Interviewer: How does a small helical binder grip a site made mostly of loops, where aromatic rings lie among polar side chains and backbone groups? The target is a lysophospholipase L1-like esterase from Desulfallaceae.

Target sequence: MTNTIICLGDSITFGYPLGPEFSWVNHLYRRTGINLVNRGVNGDTTLDMLRRYERYVPASKVTHVHILGGANDAWMGLDMAATKRNIQEMVKLSRQQGIIPMLGLVTPLTSDPIEGGTFLPFGMEAMVSWLARYRNWLSDYAVSESIMLIDYYTPLCIPGTGQGDGQYFYDECHLNDKGYMLMAEIAERAVLKLL

Starting minibinder: MEEIVKELIEFIREIIEEGEADTEDLYEILEEAEELLEAIEKGDGSEKEQKIMLYYVAFKLEMYFNKYGLKKYKSRFKKLKKRIKKV

The two are predicted to dock like this:
């Protein structure tokens, strides 16, 4: 069976603002030739991703699903318990259908982006704090369930800080082409181990 | 807040009518804006929840403009965005 990886996610998977051609998914395809399908939807929460799961992840031709979400949940200040349940449910659905789940560790925010000016309803610090707690849970969950976790967070940060390095960011939350190329490099190392 | 949401709804409807790009995303955004207006009129949800939804609708509309390279609406949206940030 040829490997087919559905990349389920939000604007970070879609490749906003550049679009899918310049997403990390398409960069990874160009680097490897692996059959990857970009199913990023701008603005999706983990609940939105879960609601789309069955339509976007048809079991008959899919071997793996890559799940990268939670940034919009954090942006909205949603109840993290619900976010956790949504991730767990997507993992459960995947395993029930013989689809191998992979998890992405959510990308950082930057205070020094090239463009800036995004809406942050609760401010930078609240979203950063929410995501830090979520990443801690996601890391523990991935270990406990023996799920591959791809660390997009650490390489995008200024070393030794929790701050995204502005050179990789279009705005406070979204990446530029350089950032998406780095994500593709990170994903390549992980995906080649799996295959 | 109600007046801003009504203006946003009319703006989205105008963009749909002009048909400069694919409108499927716009109908979804419109539905969310209309649900927000209904919630405000009924007093459903907290002011905080309504404010978050307003920001979310505006954010999705901005992403729509970028997705399709629509510069035509930029000035009008920028003015509306400033008013939204003051809510």
């Amino acid at each position: 069976m040829t490997n087919t990886i559905i990349c389920l996610g939000d604007s970070i998977t879609f490749g906003y603002p550049l679009g899918p051609e310049f997403s990390w998914v398409n960069h990874l395809y160009r680097r490897t030739g692996i059959n990857l399908v970009n199913r990023g939807v701008n603005g999706d929460t983990t609940l939105d991703m879960l609601r789309r799961y069955e339509r976007y992840v048809p079991a008959s031709k899919v071997t793996h699903v890559h799940i990268l979400g939670g940034a919009n949940d954090a942006w909205m200040g949603l109840d993290m318990a619900a976010t956790k349940r949504n991730i767990q449910e997507m993992v459960k659905l995947s395993r029930q259908q013989g689809i191998i789940p992979m998890l992405g560790l959510v990308t950082p925010l930057t205070s020094d982006p090239i463009e800036g000016g995004t809406f942050l309803p609760f401010g930078m610090e609240a979203m950063v704090s929410w995501l830090a707690r979520y990443r801690n849970w996601l890391s523990d969950y991935a270990v406990s369930e023996s799920i591959m976790l791809i660390d997009y967070y650490t390489p995008l940060c200024i070393p030794g800080t929790g701050q995204g390095d502005g050179q990789y960011f279009y705005d406070e939350c979204h990446l530029n082409d350089k950032g998406y190329m780095l994500m593709a490099e990170i994903a390549e190392r992980a995906v080649l181990k799996l295959l | 807040m109600e007046e801003i949401v009504k203006e946003l709804i009319e703006f989205i409807r105008e963009i749909i009518e002009e048909g400069e790009a694919d409108t499927e995303d716009l109908y979804e955004i419109l539905e969310e804006a209309e649900e927000l207006l209904e919630a405000i009129e009924k007093g459903d949800g907290s002011e905080k929840e309504q404010k978050i939804m307003l920001y979310y609708v505006a954010f999705k509309l901005e992403m729509y403009f970028n997705k399709y390279g629509l510069k035509k609406y930029k000035s009008r949206f920028k003015k509306l965005k400033k008013r939204i940030k003051k809510v």

Designer: It has to cover greasy surface without stranding polar groups, here mainly using its third and fourth helices. All structures and binding effects are computed estimates, untested by experiment.

Interviewer: The first step mutates the binder with Lys48→Gln. The lysine rests against target Phe122.

Designer: Predicted affinity rises, making this the parent for further mutations. Gln48 only grazes target Pro121, while binder Asn66 switches its hydrogen bond from target Tyr16 to the Pro17 backbone. The contacts offer no clear explanation.

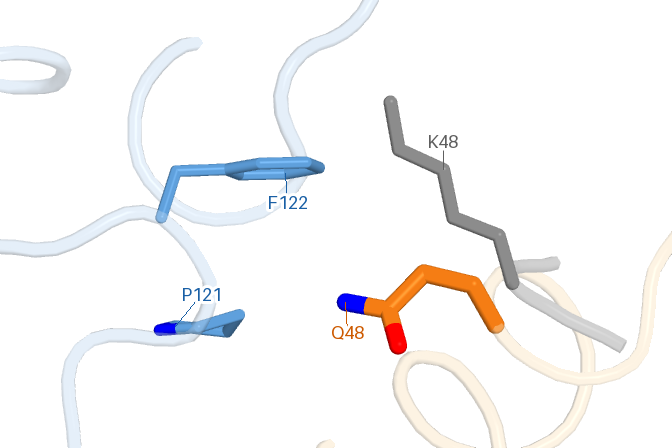
Lys48→Gln near target Pro121 and Phe122, with the old side chain gray, the new orange and target residues blue. Here and below, any dashes link polar atoms that lie close in one sampled model; the text goes by what most predictions agree on, which may be fewer bonds.

Interviewer: Besides that bond, binder Asn66 touches target Tyr16 and Pro17. What about Asn66→His?

Designer: Predicted affinity holds level, and the parent stays. Histidine keeps both contacts without the bond, suggesting that bond adds little.

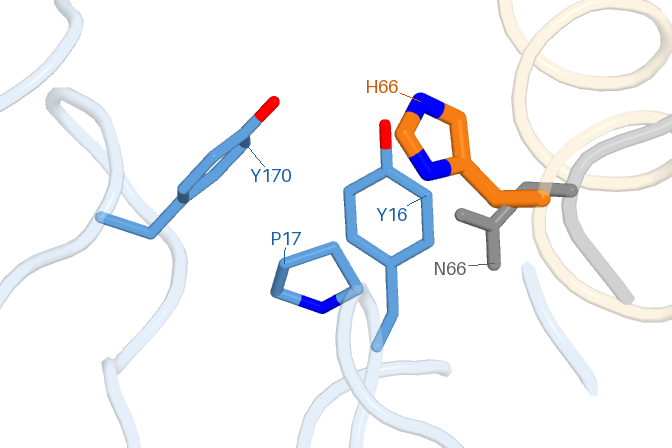
Asn66→His beside target Tyr16, Pro17 and Tyr170.

Interviewer: And Met63→Gln/Asn66→Gln? The methionine lies against target Tyr16 and Asn42, beside the asparagine's patch.

Designer: Predicted affinity falls sharply, and the binder cannot be placed reliably. Losing a hydrophobic side chain may hurt, but neither mutation is isolated.

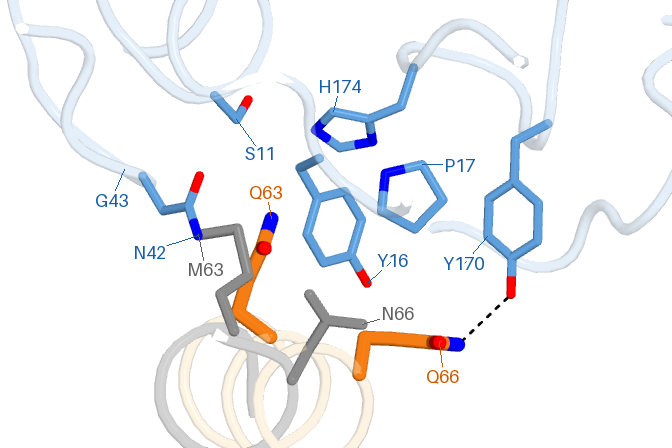
Met63→Gln/Asn66→Gln near target Tyr16, Pro17 and Asn42.

Interviewer: Gln48→Ala/Met63→Gln changes that methionine and the glutamine skimming target Pro121.

Designer: Again predicted affinity drops steeply, with no dependable binding geometry. Both steps share Gln63, which hints that target Tyr16 prefers a nonpolar neighbor.

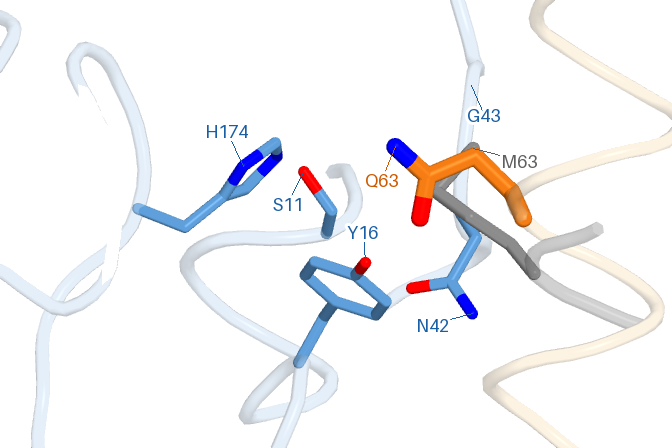
Met63→Gln near target Tyr16, Asn42 and Gly43.

Interviewer: Next is Phe59→Arg/Met63→Phe. The original phenylalanine meets target His174, and the methionine target Tyr16 and Asn42.

Designer: A large rise in predicted affinity makes this the parent. The binder shifts: Arg59 hydrogen-bonds to target Asn72 and lies against Trp75 and Phe119, while binder Phe63 covers target Tyr16, Asn42 and Gly43. Binder Glu28 loses its salt bridge to target Arg52. Arginine suits aromatic surroundings with a nearby acceptor, and a flat ring can settle over glycine, so either mutation could contribute.

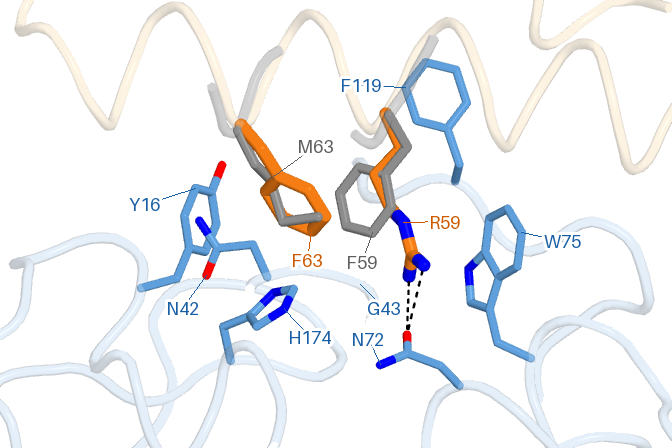
Phe59→Arg/Met63→Phe among target Tyr16, Gly43, Asn72, Trp75 and Phe119.

Interviewer: What of Gln48→Glu/Arg59→Ile/Asn66→Leu? The old residues now hydrogen-bond to target Pro121, Asn72 and Pro17, respectively.

Designer: Predicted affinity falls a long way, leaving the placement uncertain. All three side chains lose their hydrogen-bond donors, a plausible cause, though the blame cannot be divided.

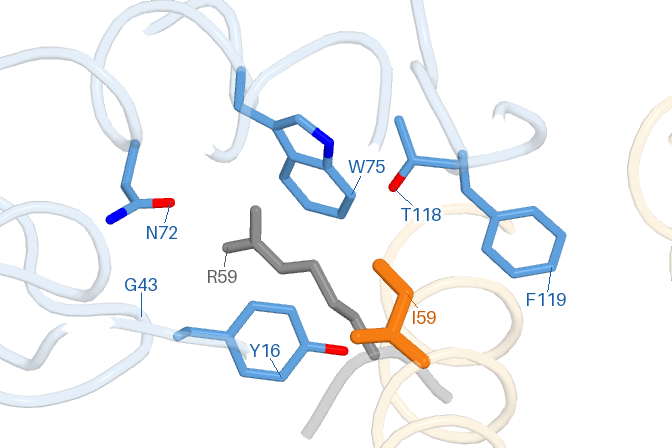
Arg59→Ile near target Asn72, Trp75 and Phe119.

Interviewer: Asn66→His returns on this parent, where the asparagine still meets target Tyr16 and Pro17.

Designer: Predicted affinity is essentially unchanged, so asparagine stays. Histidine again keeps the packing and drops the bond. A new hydrogen bond from binder Lys74 to target Tyr170 brings no evident net benefit.

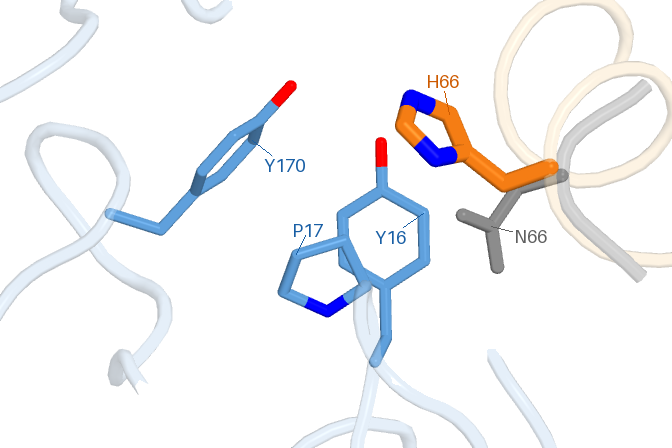
Asn66→His with target Tyr16, Pro17 and Tyr170.

Interviewer: How about Phe63→Met/Asn66→Ser? Both old residues touch target Tyr16, and the ring also reaches Asn42 and Gly43.

Designer: Predicted affinity falls. Met63 misses target Gly43, Ser66 lacks the backbone bond, and binder Arg59 leaves target Phe119. Since histidine loses that bond harmlessly, the missing ring is the likelier cause.

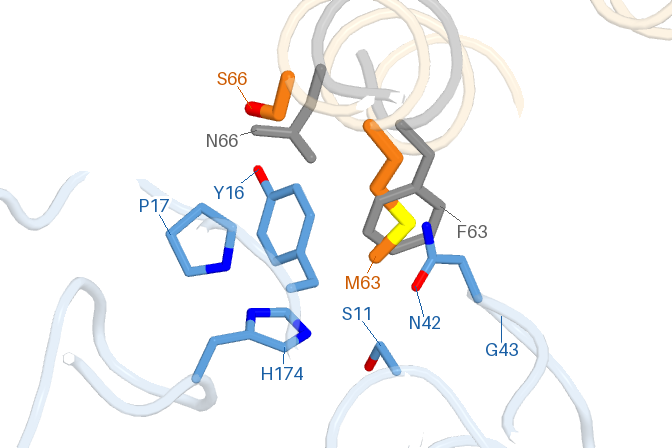
Phe63→Met/Asn66→Ser near target Tyr16, Pro17, Asn42 and Gly43.

Interviewer: Then comes Gln48→Arg/Phe63→Tyr/Phe77→Ser. The glutamine contacts target Pro121 and Phe122, binder Phe63 covers its usual patch, and binder Phe77 meets target Phe119.

Designer: This lowers predicted affinity. Arg48 preserves the glutamine's contacts and Tyr63 adds a hydrogen bond to target His174, but Ser77 has no lasting partner. Binder Tyr55 also leaves target Leu120 and Pro121. Poorer packing on that loop may outweigh the added bonds.

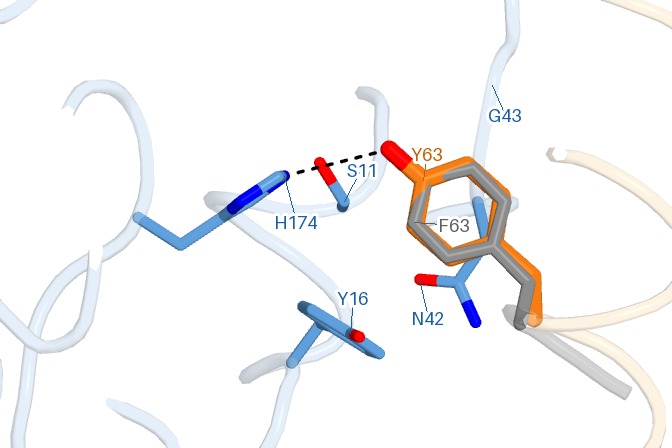
Phe63→Tyr among target Ser11, Tyr16, Asn42, Gly43 and His174.

Interviewer: And Tyr55→Phe/Ile84→Leu? The tyrosine spans target Trp75, Phe119, Leu120 and Pro121, while the isoleucine touches Phe119.

Designer: Predicted affinity declines. The binder shifts, Phe55 retains only target Phe119, and Leu84 makes no consistent contact. The loop again seems less well held, though either mutation could be responsible.

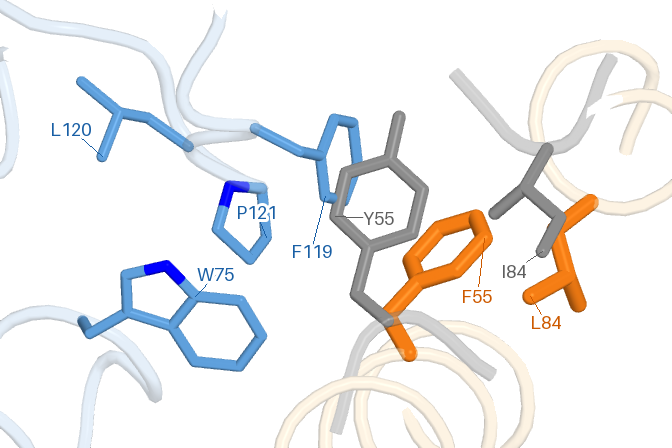
Tyr55→Phe/Ile84→Leu beside target Trp75, Phe119, Leu120 and Pro121.

Interviewer: What does Asn66→Tyr do, replacing the asparagine against target Tyr16 and Pro17?

Designer: Predicted affinity falls. Tyrosine keeps both contacts and trades the backbone bond for one to target Tyr170. Histidine is tolerated, so the larger ring may fit less comfortably, but the contacts don't settle it.

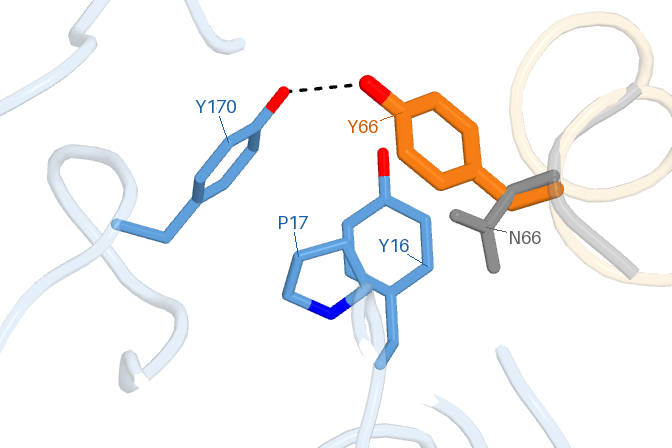
Asn66→Tyr near target Tyr16, Pro17 and Tyr170.

Interviewer: Consider Ile52→Val/Phe77→Trp/Lys85→Arg. The isoleucine meets target Pro121 and Phe122. The other two touch target Phe119, and the lysine also bonds to the Gly117 backbone.

Designer: Predicted affinity rises, and all three mutations carry forward. Val52 and Trp77 keep their predecessors' partners, while Arg85 hydrogen-bonds to the backbones of both target Gly117 and Thr118. Arginine's branched donor group or tryptophan's broader face may help, but no mutation is isolated.

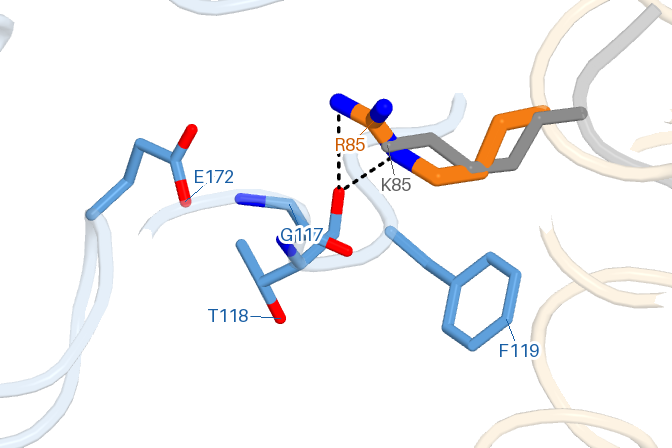
Lys85→Arg beside target Gly117, Thr118, Phe119 and Glu172.

Interviewer: Binder Glu62 only brushes target Tyr16 and Phe119. What follows from Glu62→Leu?

Designer: A steep fall in predicted affinity. Leu62 finds no stable partner, and the binder shifts, losing contacts with target Pro121 and bringing binder Glu32 near the like-charged target Asp48. The glutamate may help set the orientation despite touching so little.

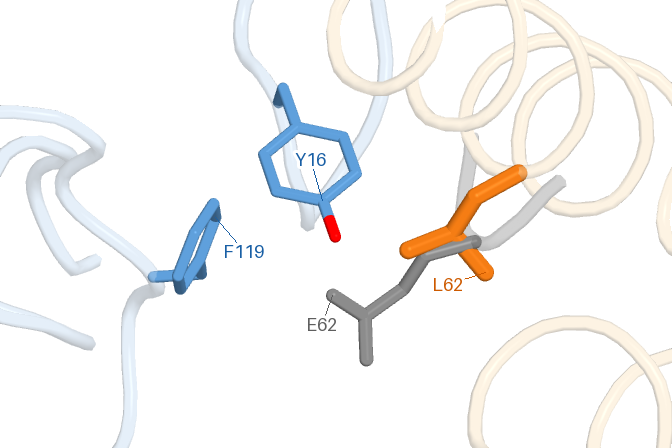
Glu62→Leu near target Tyr16 and Phe119.

Interviewer: What about Tyr55→Phe alone, where the tyrosine lies against target Trp75, Phe119, Leu120 and Pro121?

Designer: Predicted affinity hardly moves, and the parent stands. Phenylalanine keeps those contacts, so the hydroxyl looks dispensable. That points to Ile84→Leu, or the combination, in the earlier loss, although the parent differs.

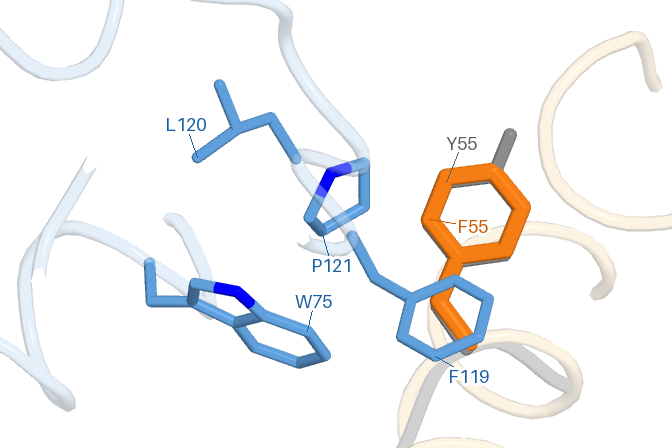
Tyr55→Phe among target Trp75, Phe119, Leu120 and Pro121.

Interviewer: Binder Tyr56 leans on target Trp75. How does Tyr56→Val fare?

Designer: There is no appreciable change in predicted affinity, so tyrosine stays. Valine still reaches target Trp75, suggesting a smaller nonpolar group suffices.

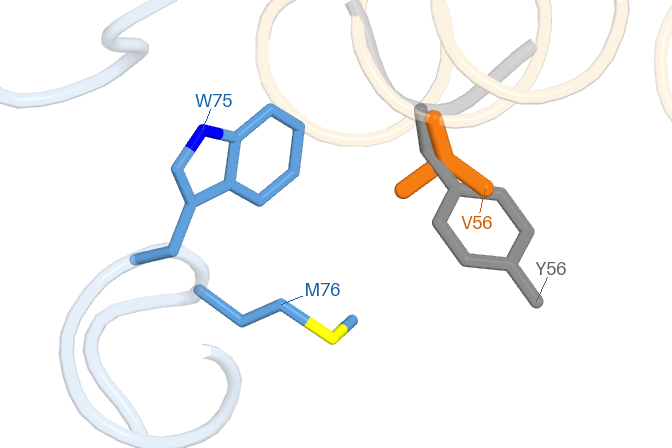
Tyr56→Val beside target Trp75 and Met76.

Interviewer: And Arg59→Asn/Phe63→Glu/Arg85→Thr? The arginines bond to target Asn72 and the Gly117 and Thr118 backbones, while the ring covers target Tyr16, Asn42 and Gly43.

Designer: Predicted affinity falls heavily, and no trustworthy arrangement emerges. Shorter side chains probably cannot reach the arginines' partners, and glutamate puts charge where a ring fits, but these effects are inseparable here.

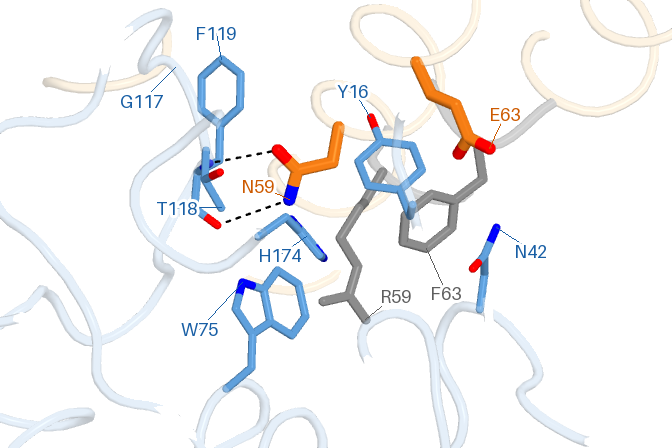
Arg59→Asn/Phe63→Glu near target Tyr16, Asn42, Trp75 and Phe119.

Interviewer: Which design comes out best overall?

Designer: The one carrying Lys48→Gln/Ile52→Val/Phe59→Arg/Met63→Phe/Phe77→Trp/Lys85→Arg. Its predicted affinity is far above the starting design's, and its interface is modeled with confidence.

Final sequence: MEEIVKELIEFIREIIEEGEADTEDLYEILEEAEELLEAIEKGDGSEQEQKVMLYYVARKLEFYFNKYGLKKYKSRWKKLKKRIRKV

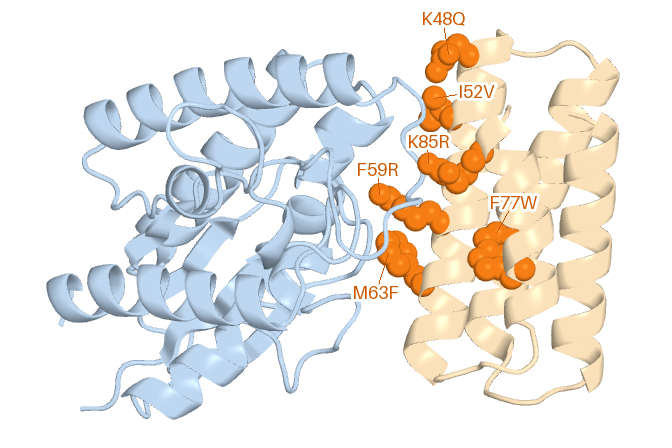
The final complex, with the target pale blue, the binder pale orange and side chains that differ from the start as orange spheres.

Interviewer: So what does this target want from a binder?

Designer: The predictions favor enclosing target Phe119 and its loop with nonpolar surface, including an aromatic ring at binder position 55, a large hydrophobe at 77 and probably isoleucine at 84. Binder Gln48 and Arg85 supply donors to that loop's backbone. The largest predicted gain pairs binder Arg59, reaching target Asn72 beside Trp75, with binder Phe63 over target Tyr16 and Gly43.

There is some freedom in the binder, since position 55 accepts phenylalanine, 56 valine and 66 histidine. The predictions argue against leucine at 62 and tyrosine at 66 and, from combined mutations only, against glutamine or glutamate at 63. Extra hydrogen bonds or salt bridges elsewhere are not expected to compensate for a looser hold on the target's Phe119 loop.